# Tuning a minibinder against a YdhG-like protein

The starting design is a 76-residue minibinder that lays a helix across its target, a YdhG-like domain-containing protein from Lactobacillales. The structures and binding effects described here are computed predictions, not measurements.

Target sequence: MEMIKITDYLAQVAPEHQALMEELYHYLQSLMPVGVTETISYQMPAFYLGKPVVYFAAAKKHWGLYPTPGPIAHFAEELAKYPTSKGAIRFSYTEPLPKELLAKIVSYRLTEIKAAN

Starting binder sequence: EEIEYTIKIKKEEYPDYDEYIFEVYADGKLIKTYRKRVPKTEDRETFYDDIMAFIYKLMDELREEGDAKVYYEFIQ

The two are predicted to dock like this:
Amino acid sequence: MEMIKITDYLAQVAPEHQALMEELYHYLQSLMPVGVTETISYQMPAFYLGKPVVYFAAAKKHWGLYPTPGPIAHFAEELAKYPTSKGAIRFSYTEPLPKELLAKIVSYRLTEIKAAN
Amino acid sequence: EEIEYTIKIKKEEYPDYDEYIFEVYADGKLIKTYRKRVPKTEDRETFYDDIMAFIYKLMDELREEGDAKVYYEFIQ
């Protein structure tokens, strides 16, 4: 299976999760500044602004966000209620998207990318 | 009944690209292999972030399989 666009990836997500993952994609897309590109990187939908902003993926029992380690360390207190690792956050399919938290994570990561330039 | 998973990451060098091999072991037994060719012109910092995001995703997928300890290591 060749997946070139994020919409191709979403069409392959399990039907019971497609609505949530489409909502996630569109919401993340709405947070991105001009110049962000979208691709499938290592079987993960991803947003880049020269550097990776975030990746996301639909697993069998959870979906995940992979914003690189900096945002996870920065928001550790707000993330305490989610299963996390150094570079990954697991979210339940049965809960609504935590849009305020997602916006904070993306904004922080964008600031990191700008500071590194 | 806890399974121990290890993701071993290896690199094979070729003239025009490097190939990264991700080997997933369950209690010492190889169960999956993933391969990705990376052009030598790829930005190294972005490439590292890509690789690590993939590793973290694999680790979470393995943790869904039940009680598990999940590790990774770069070889070479």

Residues belong to the binder unless marked as the target's. On the helix, Asp50 hydrogen-bonds to target Tyr48 and Tyr55, Tyr56 and Lys57 lie against target Tyr66, and Glu64 reaches target Lys61 and His62. Ile51 and Phe54 gather around target Tyr42, joined by Phe22 and Lys36 from the strands.

## 1. Position 61

Is mutating glutamate 61 to tyrosine, on the helix, an upgrade or a downgrade for binding?

Result: A predicted downgrade. Glu61 only grazes target Ala59 and His62, whereas tyrosine rests on target Ala59 and hydrogen-bonds to the target's Ala58 backbone. Losing a negative charge near the target's lysines may outweigh these gains.

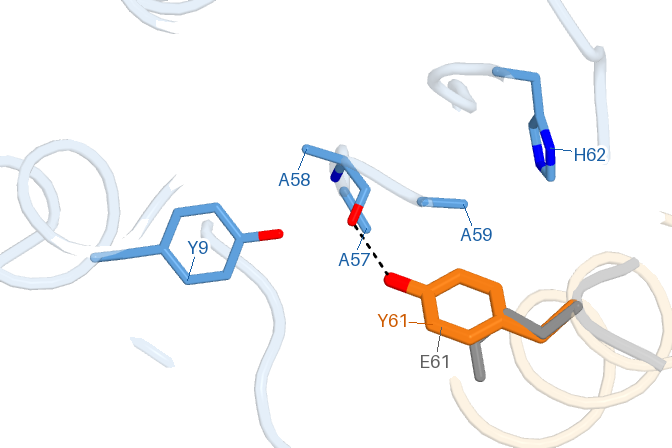
Glutamate 61 (gray) to tyrosine (orange), with target residues including Ala58, Ala59 and His62 in blue. In every panel, a dashed line is a polar contact in that particular model; only those that persist from model to model count as bonds in the text.

## 2. Positions 56 and 64

Is mutating tyrosine 56 to tryptophan and glutamate 64 to lysine harmful or helpful?

Result: Very harmful, by prediction. The binder can no longer be placed reliably. Tryptophan may crowd the target's Lys86–Gly87 loop, or lysine may repel target Lys61.

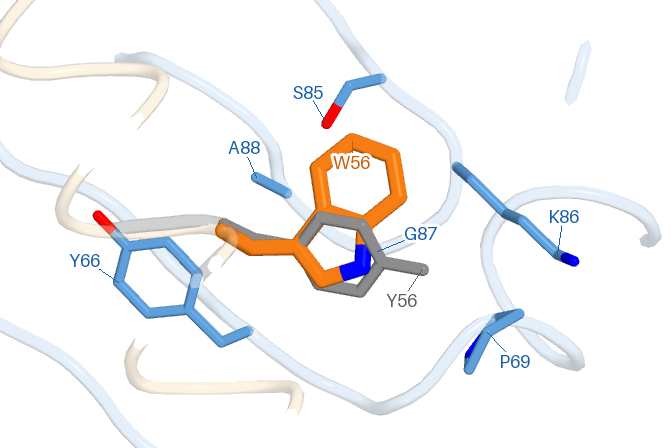
Tyrosine 56 to tryptophan, overlaid on the earlier pose near target Tyr66, Lys86 and Gly87.

## 3. Position 49

Does mutating aspartate 49 to threonine, on the helix, make the binder less effective?

Result: No, it is predicted to be more effective. Threonine gives up a salt bridge to target Arg109 and a backbone hydrogen bond to target Tyr55, but nestles against target Pro52 and Tyr55. Its methyl group may suit those rings. This becomes the best design so far, and the next mutations build on it.

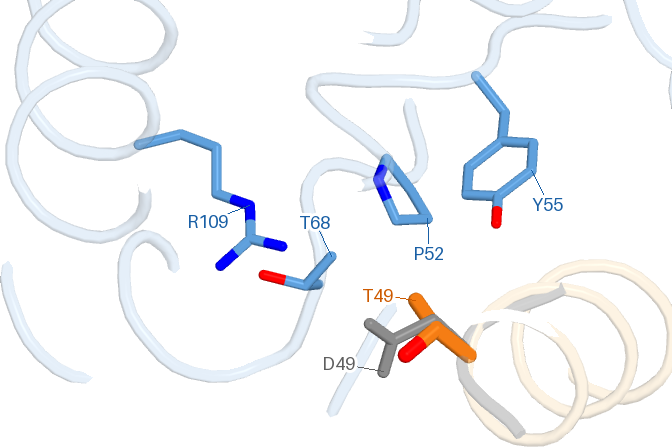
Aspartate 49 to threonine, with target Pro52, Tyr55 and Arg109.

## 4. Positions 38 and 64

Does mutating valine 38 to leucine and glutamate 64 to histidine raise, lower or preserve binding?

Result: It lowers predicted binding. Leu38, on the third strand, loses a faint contact with target Tyr42. His64 still hydrogen-bonds to target His62 but lacks glutamate's bonds to that loop's backbone. Either mutation could be responsible.

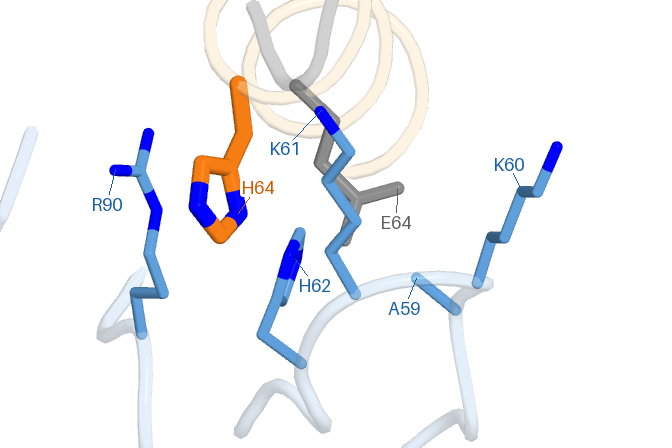
Glutamate 64 to histidine, with target Lys61, His62 and Arg90.

## 5. Position 50

Is aspartate 50 to asparagine an upgrade or a downgrade?

Result: A computed downgrade. Asparagine keeps the hydrogen bonds to target Tyr48 and Tyr55 and also reaches target Ser41, so the contacts do not explain the loss. Charged aspartate may simply accept those bonds more strongly.

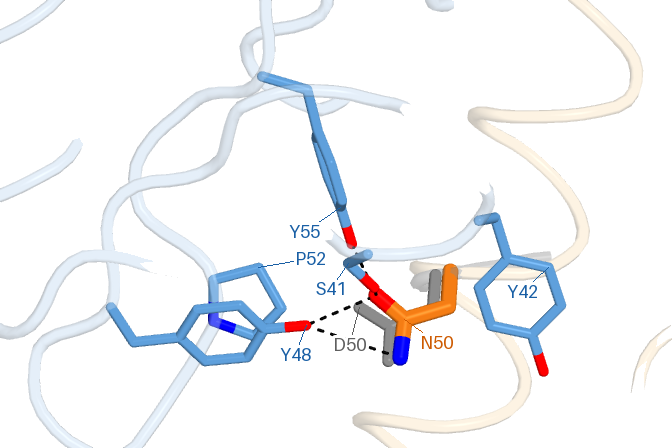
Aspartate 50 to asparagine, with target Ser41, Tyr48 and Tyr55.

## 6. Positions 36 and 57

Is mutating lysine 36 to methionine and lysine 57 to serine harmful or helpful?

Result: Very harmful, as modelled. Met36 keeps target Tyr42 and adds target Gln43. Ser57 retains target Tyr66 but loses target Met44 and Ala57. Lysine's long carbon chain may fill space that serine cannot, although its role is not isolated here.

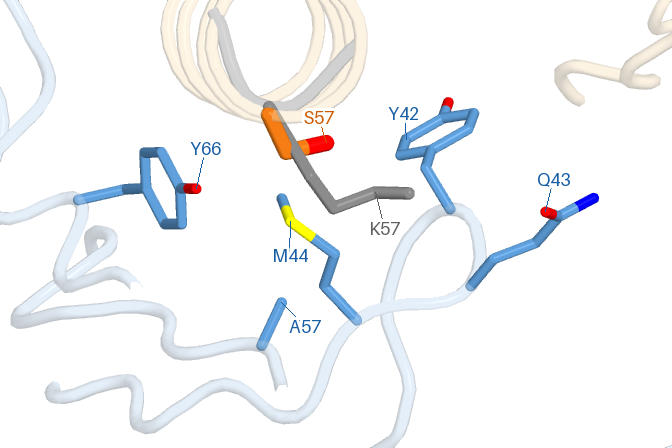
Lysine 57 to serine, with target Met44, Ala57 and Tyr66.

## 7. Positions 45 and 54

Does mutating glutamate 45 to threonine and phenylalanine 54 to glutamate, both on the helix, make the binder less effective?

Result: Yes, far less effective in the prediction. Thr45 loses the salt bridge to target Lys51, while Glu54 sets a charge against target Tyr42 in place of an aromatic ring. Both could be costly.

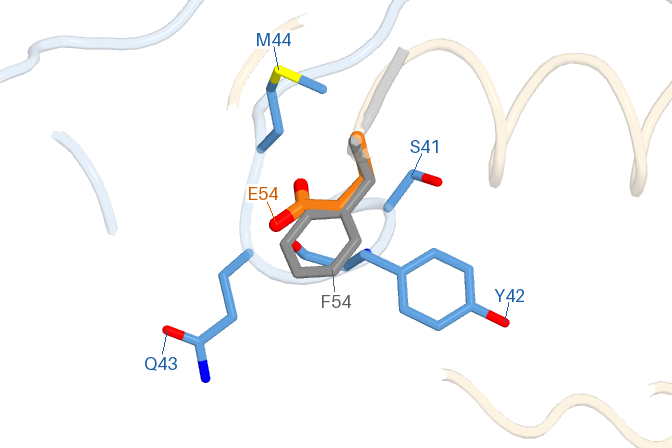
Phenylalanine 54 to glutamate, with target Tyr42 and Met44.

## 8. Positions 54 and 60

Does mutating phenylalanine 54 to valine and aspartate 60 to glutamate raise, lower or preserve binding?

Result: It lowers expected binding. On the helix, Glu60 keeps aspartate's salt bridge to target Arg90. Val54 still meets target Tyr42, but Phe22, Asp50 and Ile51 no longer rest against that ring, suggesting a loosened cluster.

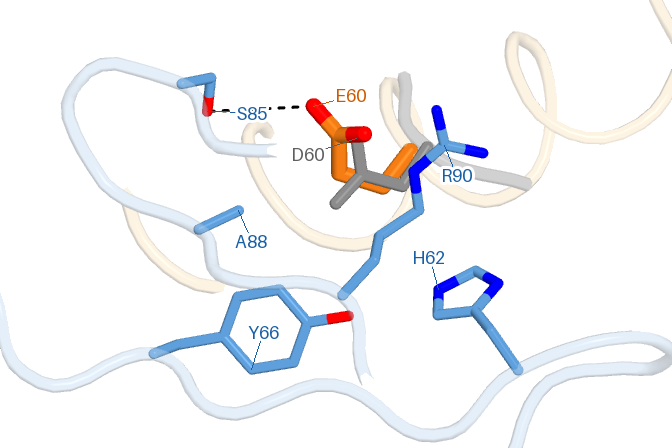
Aspartate 60 to glutamate, with target Ala88 and Arg90.

## 9. Positions 60 and 61

Is mutating aspartate 60 to glutamine and glutamate 61 to glutamine an upgrade or a downgrade?

Result: A large predicted downgrade, with no dependable bound arrangement. Removing neighboring negative charges may weaken attraction to the region around target Lys61 and Arg90.

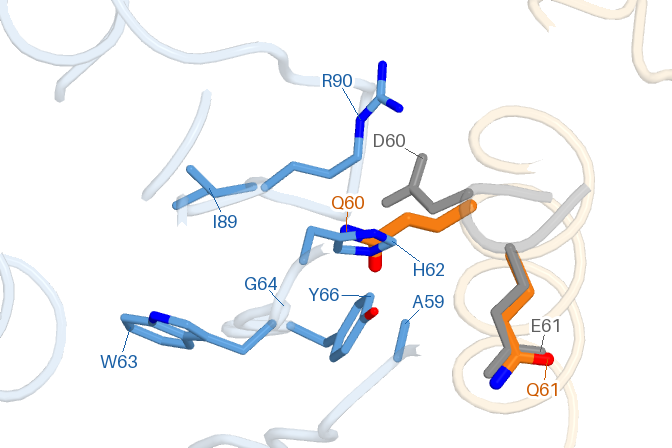
Aspartate 60 and glutamate 61 to glutamine, overlaid on the earlier pose near target Ala59, His62 and Arg90.

## 10. Positions 22 and 46

Is mutating phenylalanine 22 to leucine and threonine 46 to valine harmful or helpful?

Result: Neither, by prediction, so neither mutation is kept. Leu22, on the second strand, loses steady contact with target Tyr42. On the helix, Val46 sits against target Pro52 as the similarly shaped threonine does.

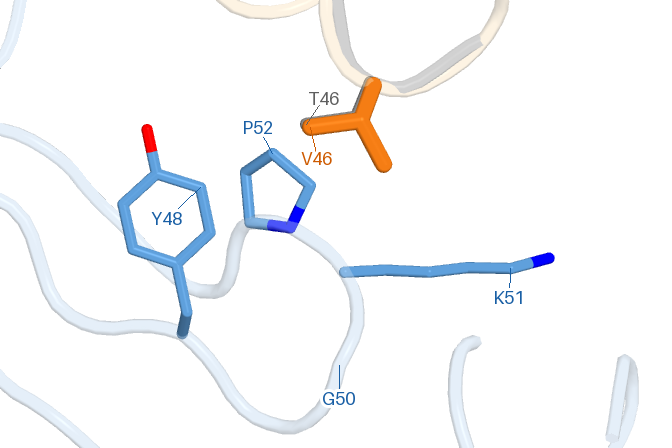
Threonine 46 to valine, with target Tyr48 and Pro52.

## 11. Position 60

Does aspartate 60 to glycine make the binder less effective?

Result: No, it is modelled as about equally effective, and the best design so far stands. Glycine gives up the salt bridge and only brushes target His62 and Arg90, which suggests that the bridge brings little net benefit.

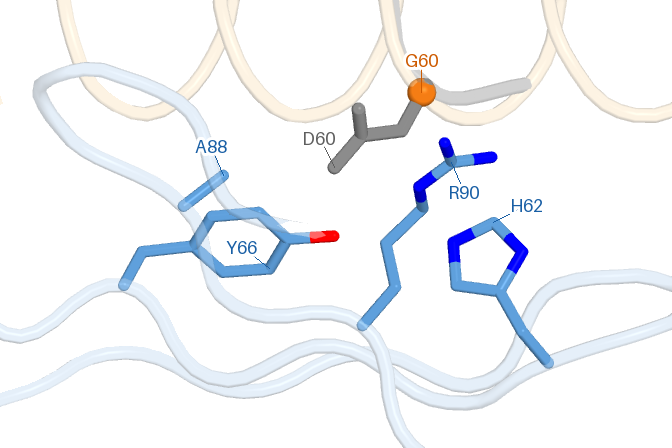
Aspartate 60 to glycine, with target His62 and Arg90.

## 12. Position 56

Does tyrosine 56 to valine raise, lower or preserve binding?

Result: It lowers computed binding. Valine keeps target Tyr66 and gains target Ala88, but loses target Lys86 and Gly87. Tyrosine's broad ring probably covers this loop better than a short, branched side chain.

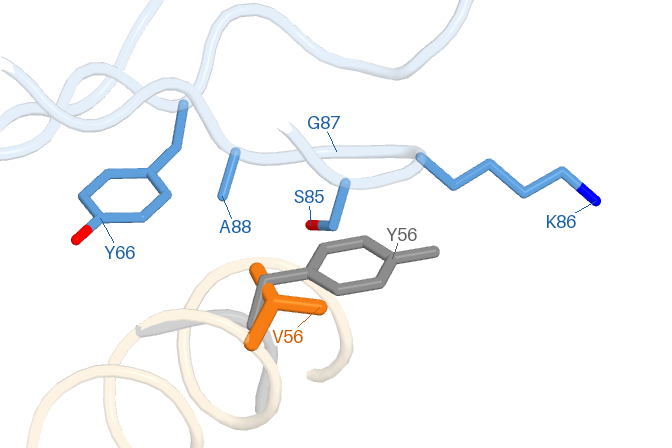
Tyrosine 56 to valine, with target Tyr66, Lys86, Gly87 and Ala88.

## 13. Position 36

Is lysine 36 to isoleucine, on the third strand, an upgrade or a downgrade?

Result: Neither; a predicted sideways move that is not carried forward. Both side chains lean on target Tyr42, so the charge seems dispensable. Phe22 loses its contact with that ring at no evident cost.

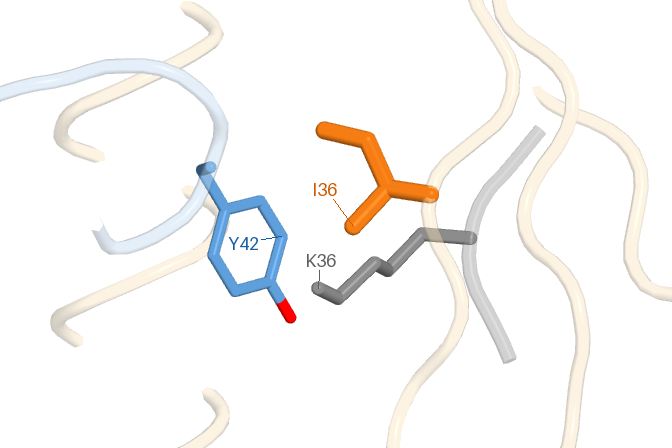
Lysine 36 to isoleucine, with target Tyr42.

## 14. Positions 34 and 54

Is mutating tyrosine 34 to phenylalanine and phenylalanine 54 to valine harmful or helpful?

Result: Harmful, as computed. Phe34, on the third strand, loses a slight contact with target Gln43, while Val54 stays against target Tyr42. Both designs containing Val54 fare worse, hinting that the larger ring fits better, but neither tests it alone.

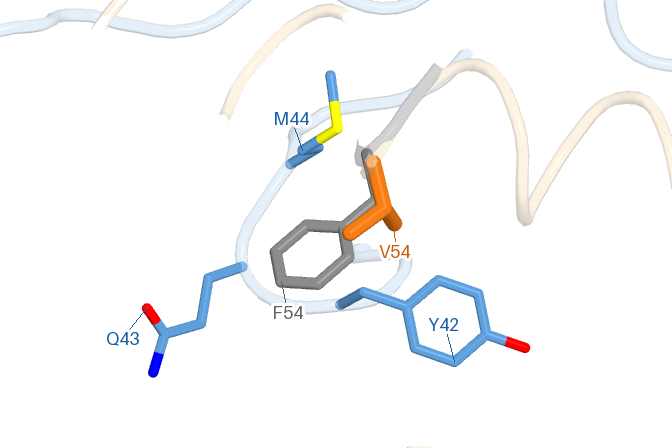
Phenylalanine 54 to valine, with target Tyr42, Gln43 and Met44.

## 15. Positions 9 and 50

Does mutating isoleucine 9 to valine and aspartate 50 to asparagine make the binder less effective?

Result: Yes, according to the prediction. Position 9, on the first strand, has no lasting target contact either way. Asn50 makes the same hydrogen bonds as in design 5, so the missing charge is again a plausible cause.

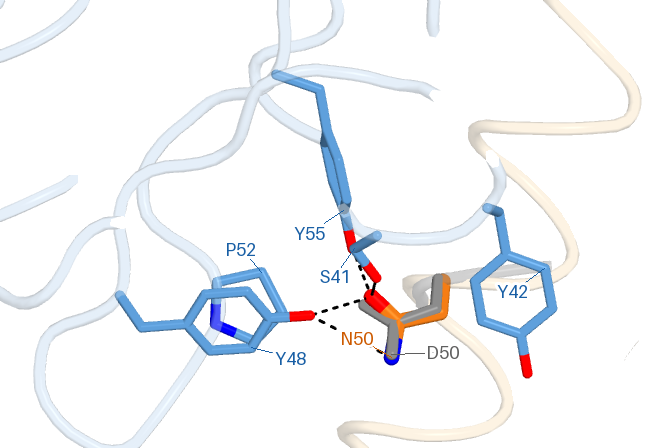
Aspartate 50 to asparagine, with target Ser41, Tyr42, Tyr48 and Tyr55.

## 16. Positions 47 and 60

Does mutating phenylalanine 47 to isoleucine and aspartate 60 to glycine, both on the helix, raise, lower or preserve binding?

Result: It raises predicted binding. The contacts do not show why: position 47 only skims target Tyr42 before and after, and Gly60 loses the bridge to target Arg90. Because Gly60 alone is neutral in design 11, the gain points to Ile47, by itself or together with glycine. Both join Thr49 in the best design so far.

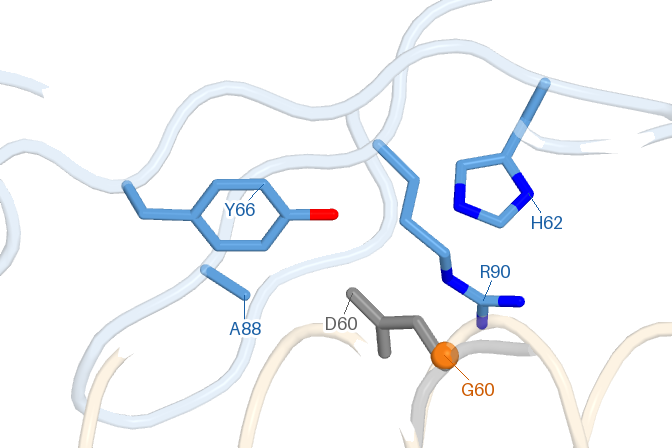
Aspartate 60 to glycine, with target His62, Tyr66 and Arg90.

## 17. Positions 34 and 56

Is mutating tyrosine 34 to phenylalanine and tyrosine 56 to proline an upgrade or a downgrade?

Result: A large modelled downgrade that leaves the binder's placement uncertain. Proline removes the ring covering target Lys86 and Gly87 and may disrupt the helix, though Phe34 could also contribute.

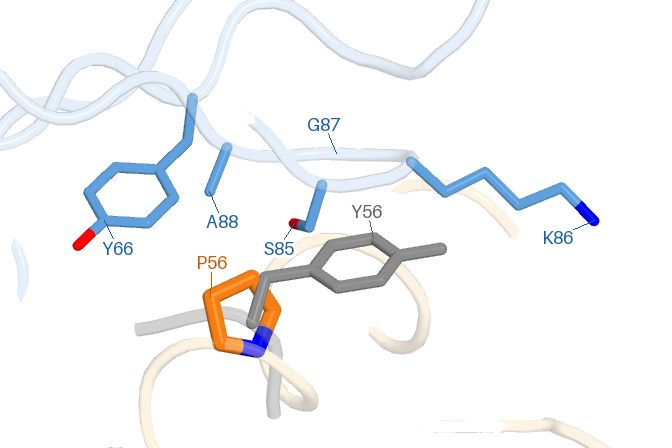
Tyrosine 56 to proline, with target Tyr66, Lys86 and Gly87.

## 18. Position 4

Is glutamate 4 to aspartate, on the first strand, harmful or helpful?

Result: Neither, by prediction, and Glu4 stays. The mutation preserves the charge at a site where neither side chain steadily touches the target.

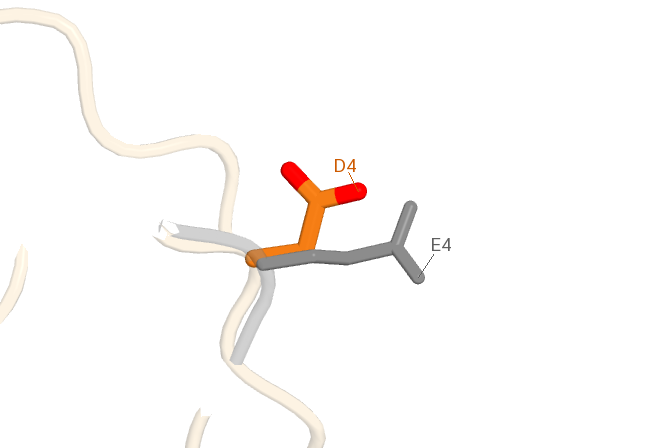
Glutamate 4 to aspartate, with no target residue near enough to draw.

## 19. Position 61

Does glutamate 61 to arginine make the binder less effective?

Result: Yes, it is expected to be far less effective. Both side chains scarcely reach target Ala59 and His62, so direct contacts offer no explanation. Repulsion from target Lys60 and Lys61 is plausible, since every design that removes this negative charge fares worse.

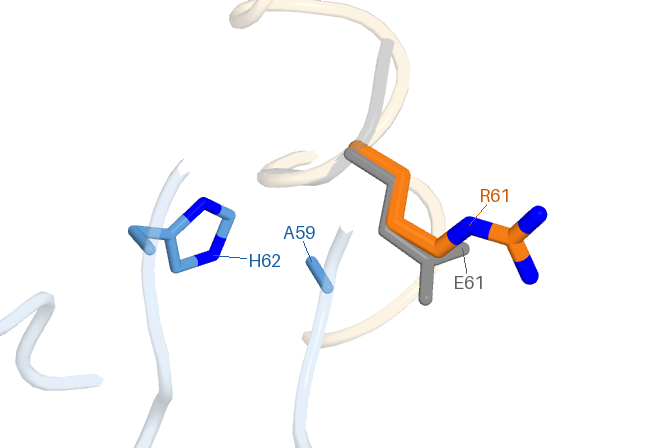
Glutamate 61 to arginine, with target Ala59 and His62.

## What this target wants from a binder

Design 16 is the best overall and is predicted to bind better than the start. It carries phenylalanine 47 to isoleucine, aspartate 49 to threonine and aspartate 60 to glycine.

Final binder sequence: EEIEYTIKIKKEEYPDYDEYIFEVYADGKLIKTYRKRVPKTEDRETIYTDIMAFIYKLMGELREEGDAKVYYEFIQ

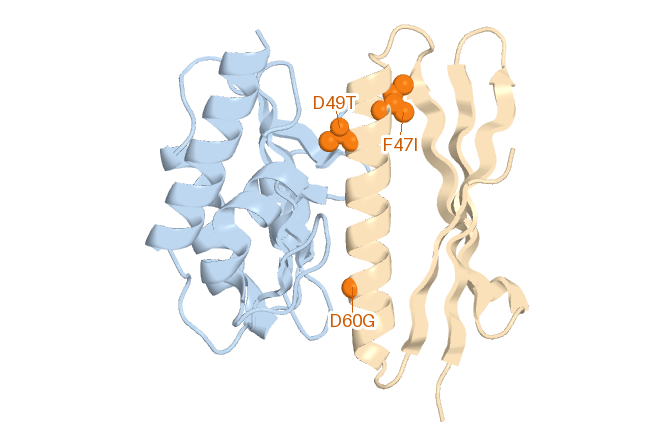
The final complex, with the target pale blue, the binder pale orange and the mutated side chains as orange spheres.

The helix carries most of the interface. Predictions for single mutations favor threonine at 49 beside target Pro52, aspartate at 50 for target Tyr48 and Tyr55, tyrosine at 56 over the target's Lys86–Gly87 loop, and glutamate at 61 despite its scant contact.

Less directly, paired mutations favor phenylalanine at 54 against target Tyr42, a long lysine at 57 reaching target Met44, glutamate at 64 for the target's Lys61–His62 backbone, and isoleucine at 47 alongside glycine at 60. Positions 4, 22, 36 and 46 appear to tolerate some change.

The predictions argue against neutralizing Asp50, removing or reversing the negative charge at 61 or 64, shrinking the side chains at 54, 56 or 57, and placing proline in the helix.